User: The target is the Rhodobacterales sigma 54 modulation protein / S30EA ribosomal protein: MQIQVNTDNFIHGDERVIEVAKAAVLNDLGHMDERLTRIEVHLKDQNAEKHGPDHILCTIEARPRGMDPMSAHHGAADIQAALKGSAKKLRTRLSSVFEKASAHR

The starting binder is a nanobody: QLQLVESGGGLVQAGGSMRLSCAASGSISNKDMGWHRQAPGKQRELVAAILKLIIVYDDSVKGRFTISRDNTKNTVYLQMNSLKVEDTAVYYCARISFSGGIFRFYWGQGTQVTVSS

The predicted pose of the binder on its target:
């Protein structure tokens, strides 16, 4: 399972951010490592001018083996919370899709 | 390549505690290390990991389990407290590699943990 982390111009993609992204993916998606080929993480500051609540958007796209890519997103006040929320939502979607695929075998 | 040997598993009553050890054949300094578990009929899943800058726990074990390491002994530990029957599994020590954005896992042989009610 490959992971790529992308940030916008307002979020510094430093070592700490990369580590937090790895942790979120490992925690919620790591058990799917044989079923996924690629994870793309996108972090964006949605409201750089206004700095309101939930201004950090995380979108995570997963590429299952032999299936179309799937994604989930989550907005939060900080990067860690946005990553955790997005990874958890994506886990739920992937689990549902994998269950349906097993049922139609 | 680094060899990992788990120990400390066994039978324990619910509410009890247990400490797992993972002895590595070489240096674990600056390596991502983790514990995973596999319950009967389930896939192997993360329990805890020590990364370079942060420690990760699965939500089901937060506040009950603690991962730690001793780099001078090349050993990783999992302290498990307030054990529940659903914690019953084979526990695997892992070296977790991030190279070129790819997760790779190098597993030990596993140690059985059985929590009885």
């Amino acid at each position: 399972m490959q992971i790529q982390v992308n940030t916008d111009n307002f979020i510094h993609g430093d070592e700490r951010v990369i580590e937090v992204a790895k942790a979120a993916v490992l925690n919620d998606l790591g058990h799917m490592d044989e079923r996924l080929t690629r994870i793309e993480v996108h972090l964006k500051d949605q409201n750089a001018e206004k700095h309101g609540p939930d201004h950090i958007l995380c979108t995570i796209e997963a590429r299952p083996r032999g299936m179309d890519p799937m994604s989930a997103h989550h907005g939060a006040a900080d990067i860690q919370a946005a990553l955790k929320g997005s990874a958890k939502k994506l886990r739920t979607r992937l689990s549902s899709v994998f269950e349906k695929a097993s049922a139609h075998r | 390549q680094l060899q990992l040997v788990e120990s400390g598993g066994g039978l324990v009553q619910a509410g009890g505690s247990m400490r797992l050890s993972c002895a590595a054949s070489g240096s674990i300094s600056n390596k991502d290390m983790g514990w995973h578990r596999q319950a009967p009929g389930k896939q192997r899943e993360l329990v805890a990991a020590i990364l370079k800058l942060i420690i990760v726990y699965d939500d089901s074990v937060k506040g009950r389990f603690t991962i730690s390491r001793d780099n001078t002994k090349n050993t990783v530990y999992l302290q498990m407290n307030s054990l529940k029957v659903e914690d019953t599994a084979v526990y695997y020590c892992a070296r977790i590699s991030f190279s070129g954005g790819i997760f790779r896992f190098y597993w030990g042989q596993g140690t059985q943990v059985t929590v009885s009610s």

Where do they meet?

Advisor: The binder's CDR2 loop lies along the target helix carrying Glu15, Glu19 and Ala23. Its CDR3 loop pairs with the target strand Met1 to Ile3 and covers target Leu26. All structures and outcomes here are computed predictions, unverified by measurement. Numbering is sequential along each chain, not an antibody scheme.

User: Call the best binder so far the parent. Claim: the p.Leu51Phe candidate beats it. Agree or disagree?

Advisor: Disagree; predicted binding is about equal, so the parent stays. In CDR2, leucine touches target Ala23. The larger ring also reaches target Glu19 and Lys22, without evident benefit.

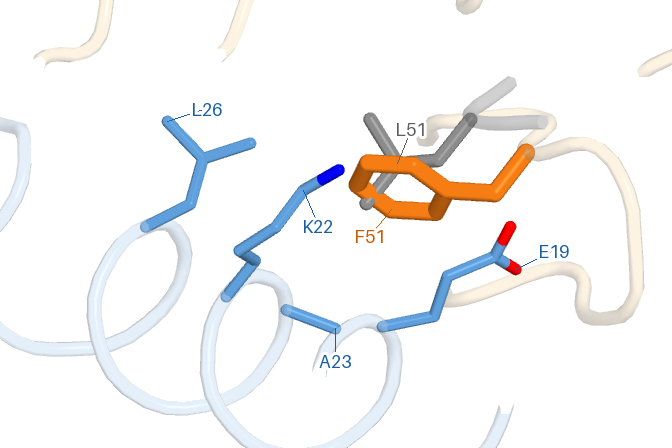
The p.Leu51Phe mutation, old side chain gray and new orange, with target Glu19, Lys22 and Ala23 in blue. In every panel, a dashed line is a polar contact in that particular model; only those that persist from model to model count as bonds in the text.

User: Is p.Asp58Gly + p.Gly101Val + p.Phe103Met predicted to improve on the parent?

Advisor: No, it is roughly equal and is not kept. Binder position 58 stays marginal. In CDR3, Val101 adds contact with target Gln2 and Ile3, while Met103 trades the ring's packing against target Met1, Val25 and Leu26 for Ile3. Backbone pairing survives, and the gains and losses may cancel.

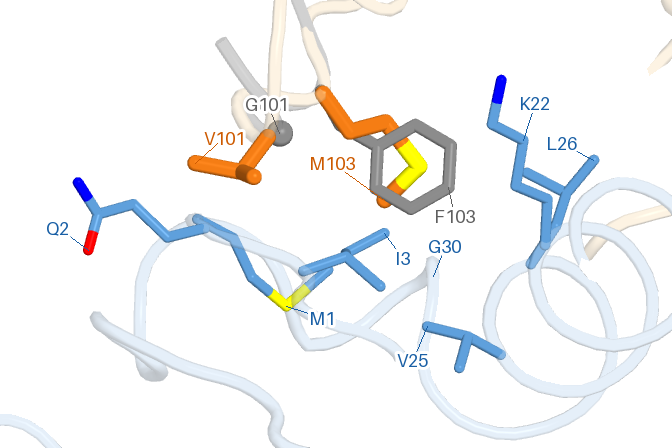
Mutations p.Gly101Val + p.Phe103Met near target Met1, Gln2, Ile3 and Leu26.

User: Would dropping p.Asp58Gly + p.Gly101Asn mean missing a better binder?

Advisor: No, expected binding is about the same, so the parent stands. Binder Asn101 keeps glycine's backbone hydrogen bond to target Ile3 and also rests against it, but binder Asp32 loses its salt bridge to target Lys22.

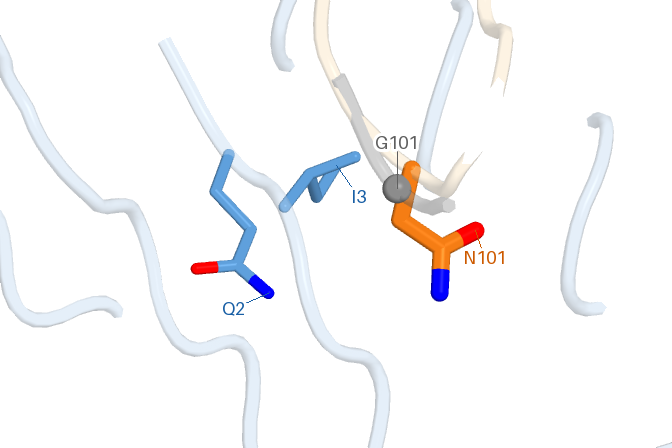
Mutation p.Gly101Asn beside target Gln2 and Ile3.

User: Would p.Leu51Phe + p.Lys52Arg + p.Val56Asn bind any differently?

Advisor: Yes, more strongly in the model, and it becomes the parent. In CDR2, Phe51 adds contact with target Glu19, Arg52 retains the salt bridge to target Glu15, and Asn56 keeps valine's packing against target Ala23 but not Asn27. Binder Ile54 gains contact with target Arg16 and a backbone hydrogen bond to Glu19. No single mutation can take the credit.

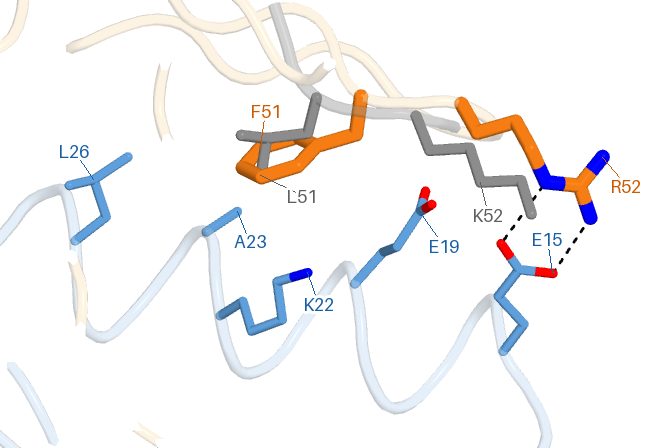
Mutations p.Leu51Phe + p.Lys52Arg near target Glu15, Glu19 and Ala23.

User: Claim: p.Phe51His makes a better binder. Agree or disagree?

Advisor: Disagree; predicted binding is far worse, with no reliable placement. The parent's phenyl ring lies against target Glu19 and Ala23, and histidine may be too polar to replace it.

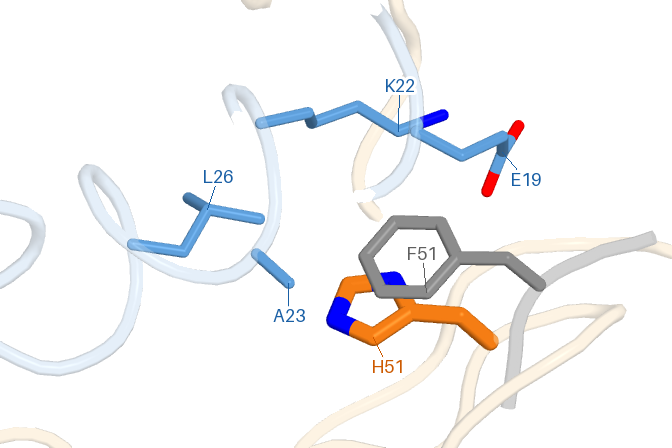
Mutation p.Phe51His near target Glu19, Lys22 and Ala23.

User: Is p.Leu53Asn + p.Asn56Ser + p.Phe98Leu an improvement?

Advisor: No, it is a large predicted step backward, and its docking is uncertain. In the parent, Leu53 lies against target Glu15, Arg16 and Glu19, Asn56 against target Ala23, and Phe98 against target Ile3 and Lys22. Losing nonpolar surface from both loops is a plausible cause.

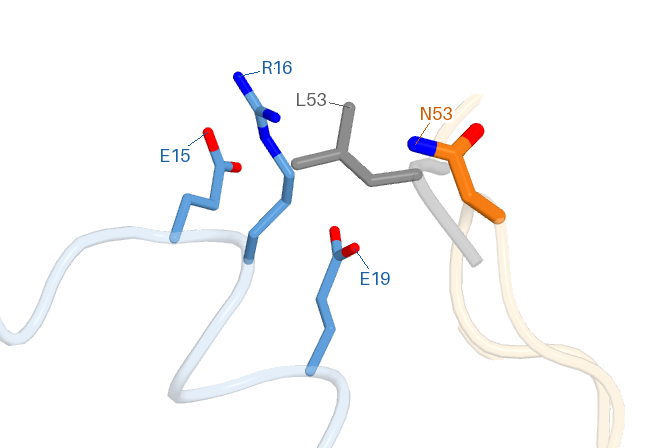
Mutation p.Leu53Asn beside target Glu15, Arg16 and Glu19.

User: If I leave out p.Phe51Tyr, do I miss a better binder?

Advisor: No, modelled binding is about the same, so Phe51 stays. Tyrosine keeps the contact with target Ala23 but not Glu19. The position apparently tolerates a hydroxyl on a largely nonpolar ring.

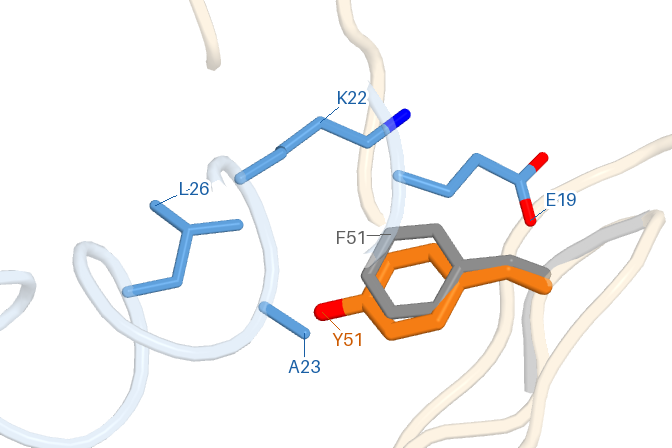
Mutation p.Phe51Tyr near target Glu19, Ala23 and Leu26.

User: Would p.Leu53Lys + p.Ile54Arg change binding?

Advisor: Yes, it is predicted to be much weaker, with no dependable pose. The parent's Leu53 and Ile54 cover target Glu15, Arg16, Glu19 and Val20. Despite those glutamates, this patch seems to suit nonpolar partners, perhaps because charged side chains also offer hydrocarbon stems to pack against.

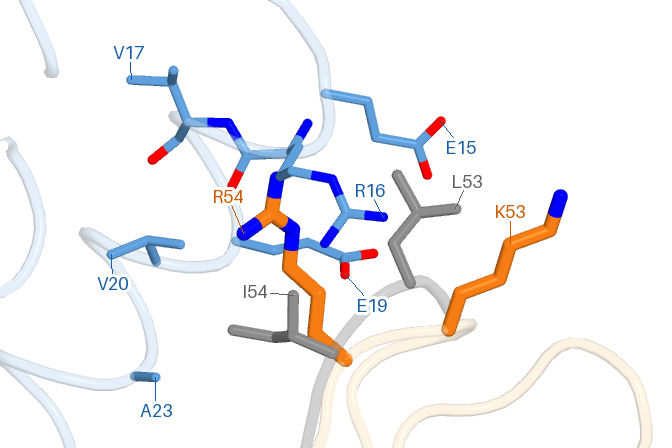
Mutations p.Leu53Lys + p.Ile54Arg, overlaid on the parent's pose, near target Glu15, Arg16, Glu19 and Val20.

User: Claim: p.Phe51Tyr + p.Ile54Arg beats the parent. Agree or disagree?

Advisor: Disagree; computed binding is far worse, and the complex is poorly defined. Since binder Tyr51 alone is tolerated, suspicion falls on Arg54, which would put a long, charged side chain beside target Val20 and the like-charged Arg16.

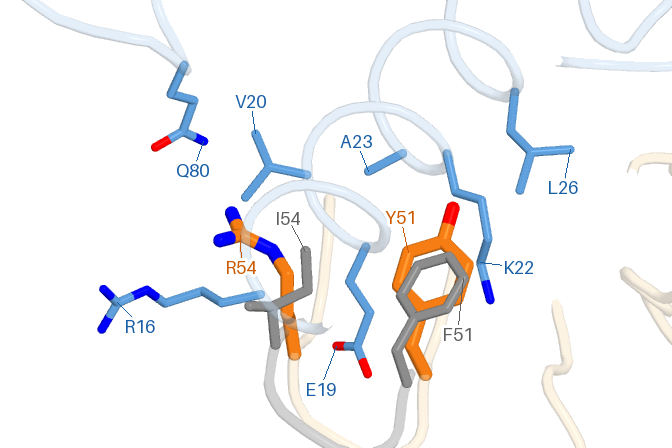
Mutations p.Phe51Tyr + p.Ile54Arg near target Arg16, Glu19, Val20 and Ala23.

User: Is p.Phe105Tyr predicted to be an improvement?

Advisor: Yes, and it becomes the parent. In CDR3, phenylalanine rests on target Leu26, whereas tyrosine only grazes Leu26, Gly30 and Asp33. Elsewhere, binder Phe98 reaches target Leu26, binder Gln43 meets target His31, and binder Glu45 forms a salt bridge with target Arg91. The salt bridge to target Lys22 and some strand hydrogen bonds disappear. The benefit may therefore be indirect.

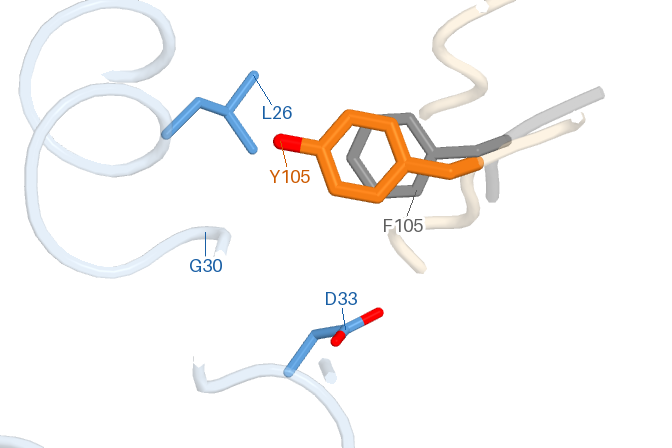
Mutation p.Phe105Tyr near target Leu26, Gly30 and Asp33.

User: Would dropping p.Leu53Lys from the panel cost me a better binder?

Advisor: No, drop it; predicted binding falls steeply, leaving no trustworthy pose. Binder Leu53 lies against target Glu15, Arg16 and Glu19, with backbone hydrogen bonds to Arg16 and Glu19. Lysine alone is enough to do harm, plausibly by disrupting that close fit.

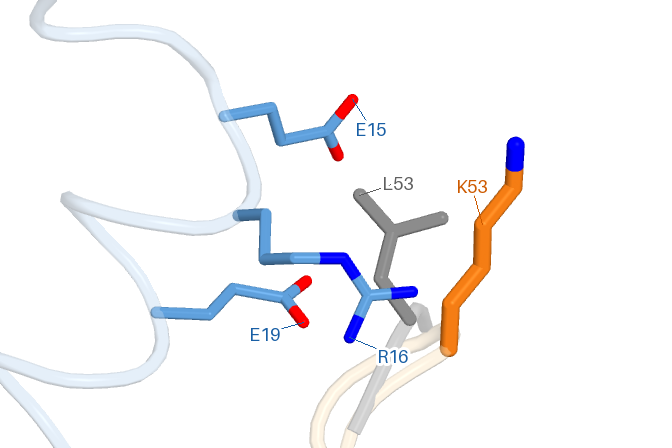
Mutation p.Leu53Lys, overlaid on the parent's pose, beside target Glu15, Arg16 and Glu19.

User: Would p.Arg52Lys + p.Tyr105Asn bind differently from the parent?

Advisor: Yes, it is expected to bind more strongly, and both mutations carry forward. Binder Lys52 keeps arginine's salt bridge to target Glu15 and adds packing there. Binder Asn105 makes no lasting target contact, so a ring seems unnecessary at that position. Their separate contributions are unknown.

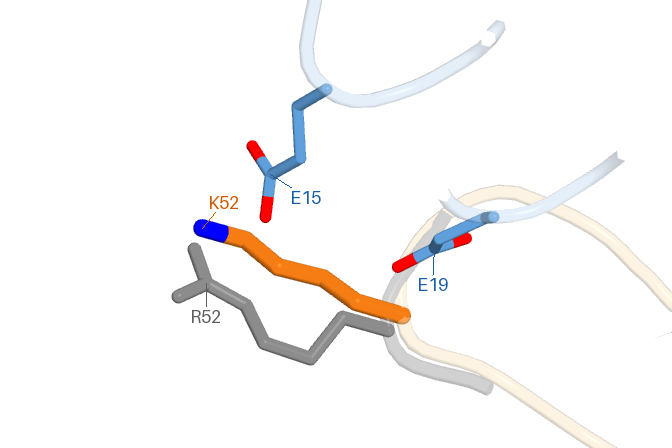
Mutation p.Arg52Lys beside target Glu15 and Glu19.

User: Claim: p.Ile96Pro + p.Gly101Arg binds better. Agree or disagree?

Advisor: Disagree; it is predicted to be far worse and cannot be placed reliably. In the parent, Ile96 only brushes target Leu26, and Gly101 pairs with the backbone of target Ile3. Proline might distort CDR3, or arginine might crowd the pairing, although valine and asparagine fit there.

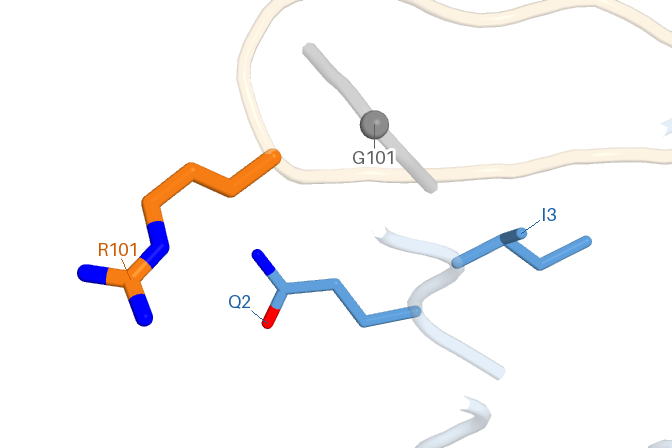
Mutation p.Gly101Arg, overlaid on the parent's pose, beside target Gln2 and Ile3.

User: Does p.Tyr57Trp improve on the parent?

Advisor: No, it is a predicted step backward. This CDR2 tyrosine scarcely reaches target Asn27, while tryptophan engages target Ala23, Ala24, Asn27, Gln80 and Lys84. However, the binder shifts, and its Leu53 and Ile54 lose interactions with target Arg16. The added bulk may displace a better arrangement.

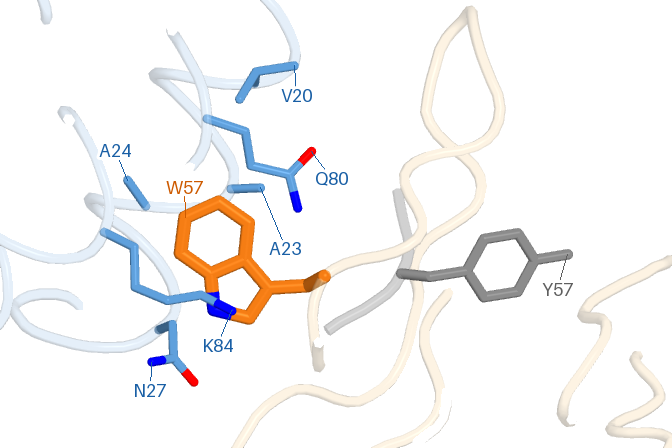
Mutation p.Tyr57Trp, with the parent overlaid on the new pose, near target Ala23, Asn27, Gln80 and Lys84.

User: Would omitting p.Phe51Leu + p.Asn56Leu + p.Asn105Phe mean missing a better binder?

Advisor: No, omit it; modelled binding declines sharply. Binder Leu51 keeps target Ala23 but loses Glu19 and Leu26, and binder Leu56 cannot make asparagine's hydrogen bond to target Asn27. Binder residues 53 and 54 also lose backbone hydrogen bonds. Binder Phe105 regains target Leu26, apparently without compensating.

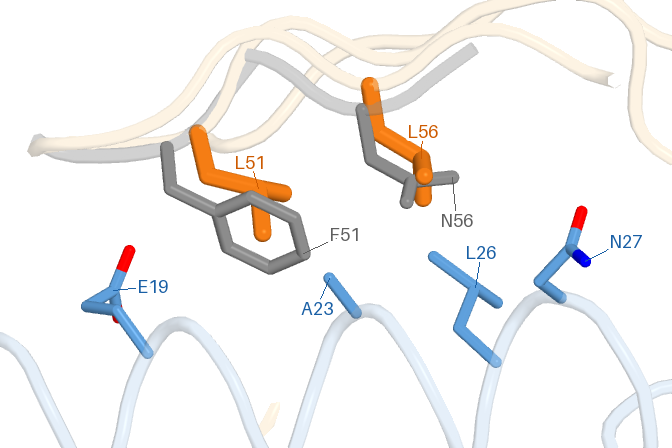
Mutations p.Phe51Leu + p.Asn56Leu near target Glu19, Ala23, Leu26 and Asn27.

User: Would p.Ile54Asp + p.Phe98Gln + p.Ile102Val alter binding?

Advisor: Yes, predicted binding is much weaker, with no credible docking. Binder Asp54 would bring negative charge near target Glu19, and binder Gln98 removes the ring against target Ile3 and Lys22. Either seems a likelier cause than shortening binder Ile102, which only skims the target strand.

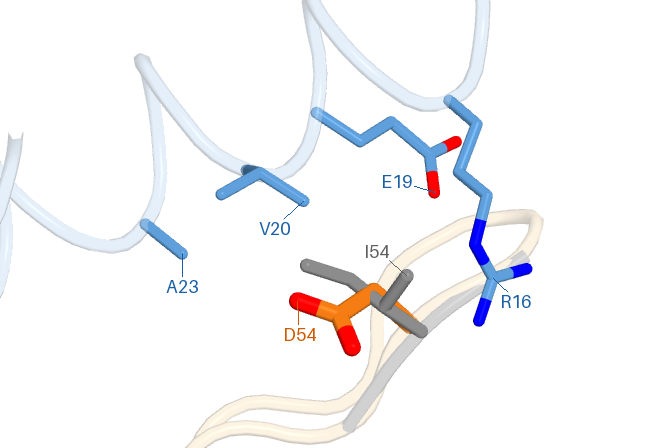
Mutation p.Ile54Asp, overlaid on the parent's pose, near target Arg16, Glu19 and Val20.

User: Claim: p.Phe51His improves the current parent. Agree or disagree?

Advisor: Disagree; it is again predicted to be far worse, with no settled pose. Binder Phe51 now covers target Leu26 as well as Glu19 and Ala23, a surface that presumably still disfavors a polar imidazole.

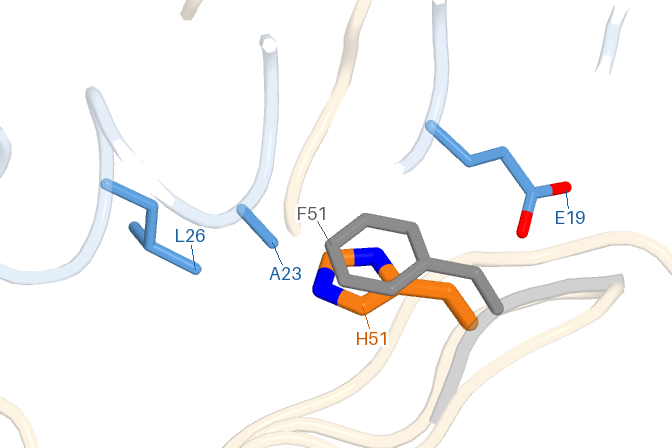
Mutation p.Phe51His beside target Glu19, Ala23 and Leu26.

User: Is p.Phe103Tyr expected to be an improvement?

Advisor: No, predicted binding is roughly equal, so the parent stays. Tyrosine preserves the contacts with target Met1, Ile3, Leu26 and Asp33 and adds Gly30, suggesting room for the hydroxyl but little use for it.

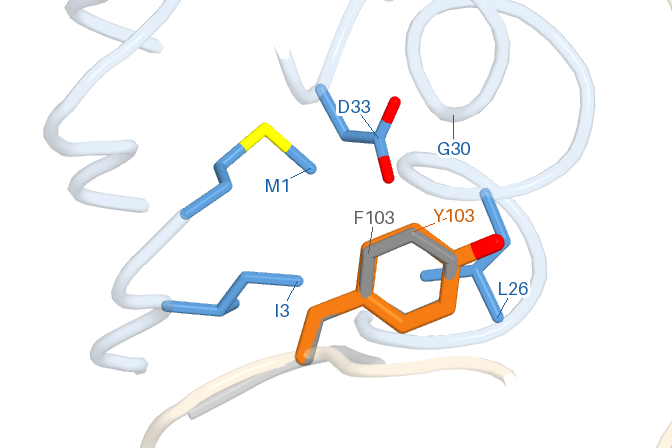
Mutation p.Phe103Tyr near target Met1, Ile3, Leu26, Gly30 and Asp33.

User: Which candidate is best overall?

Advisor: The one carrying p.Leu51Phe + p.Val56Asn + p.Phe105Asn, with position 52 back to lysine. It is predicted to bind far better than the start, with a confidently modelled interface.

Its sequence is: QLQLVESGGGLVQAGGSMRLSCAASGSISNKDMGWHRQAPGKQRELVAAIFKLIINYDDSVKGRFTISRDNTKNTVYLQMNSLKVEDTAVYYCARISFSGGIFRNYWGQGTQVTVSS

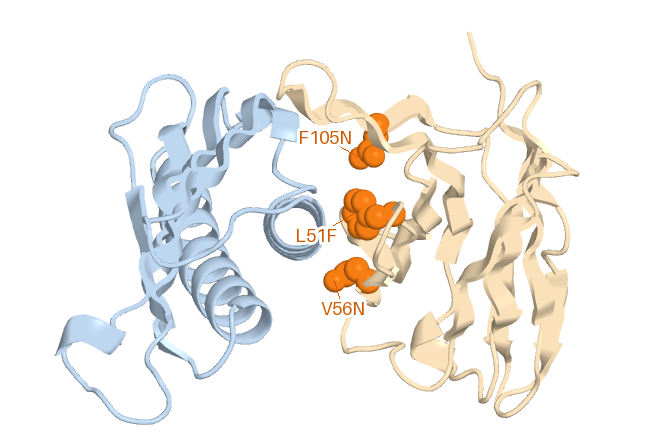
The final complex, target pale blue and binder pale orange, with side chains that differ from the start as orange spheres.

User: What does this target want from a binder?

Advisor: The predictions favor a CDR2 fitted closely to the target helix. That means a largely nonpolar side chain at binder position 51, a positive one at 52 for target Glu15, and hydrophobic ones at 53 and 54, with backbone hydrogen bonds to target Glu19. Binder Asn56 offers a hydrogen bond to target Asn27, though its effect is never isolated.

In CDR3, they favor backbone pairing with the target strand through binder positions 101 and 103, with nonpolar side chains at 98 and 103 around target Ile3. Binder position 105 needs no direct contact. Framework Glu45 and Asp59 complement target Arg91, Lys84 and Lys88, but their importance is untested.

The predictions argue against histidine at binder position 51, lysine at 53, probably any charge at 54, and tryptophan at 57, where extra contacts come with a shifted binder and weaker expected binding.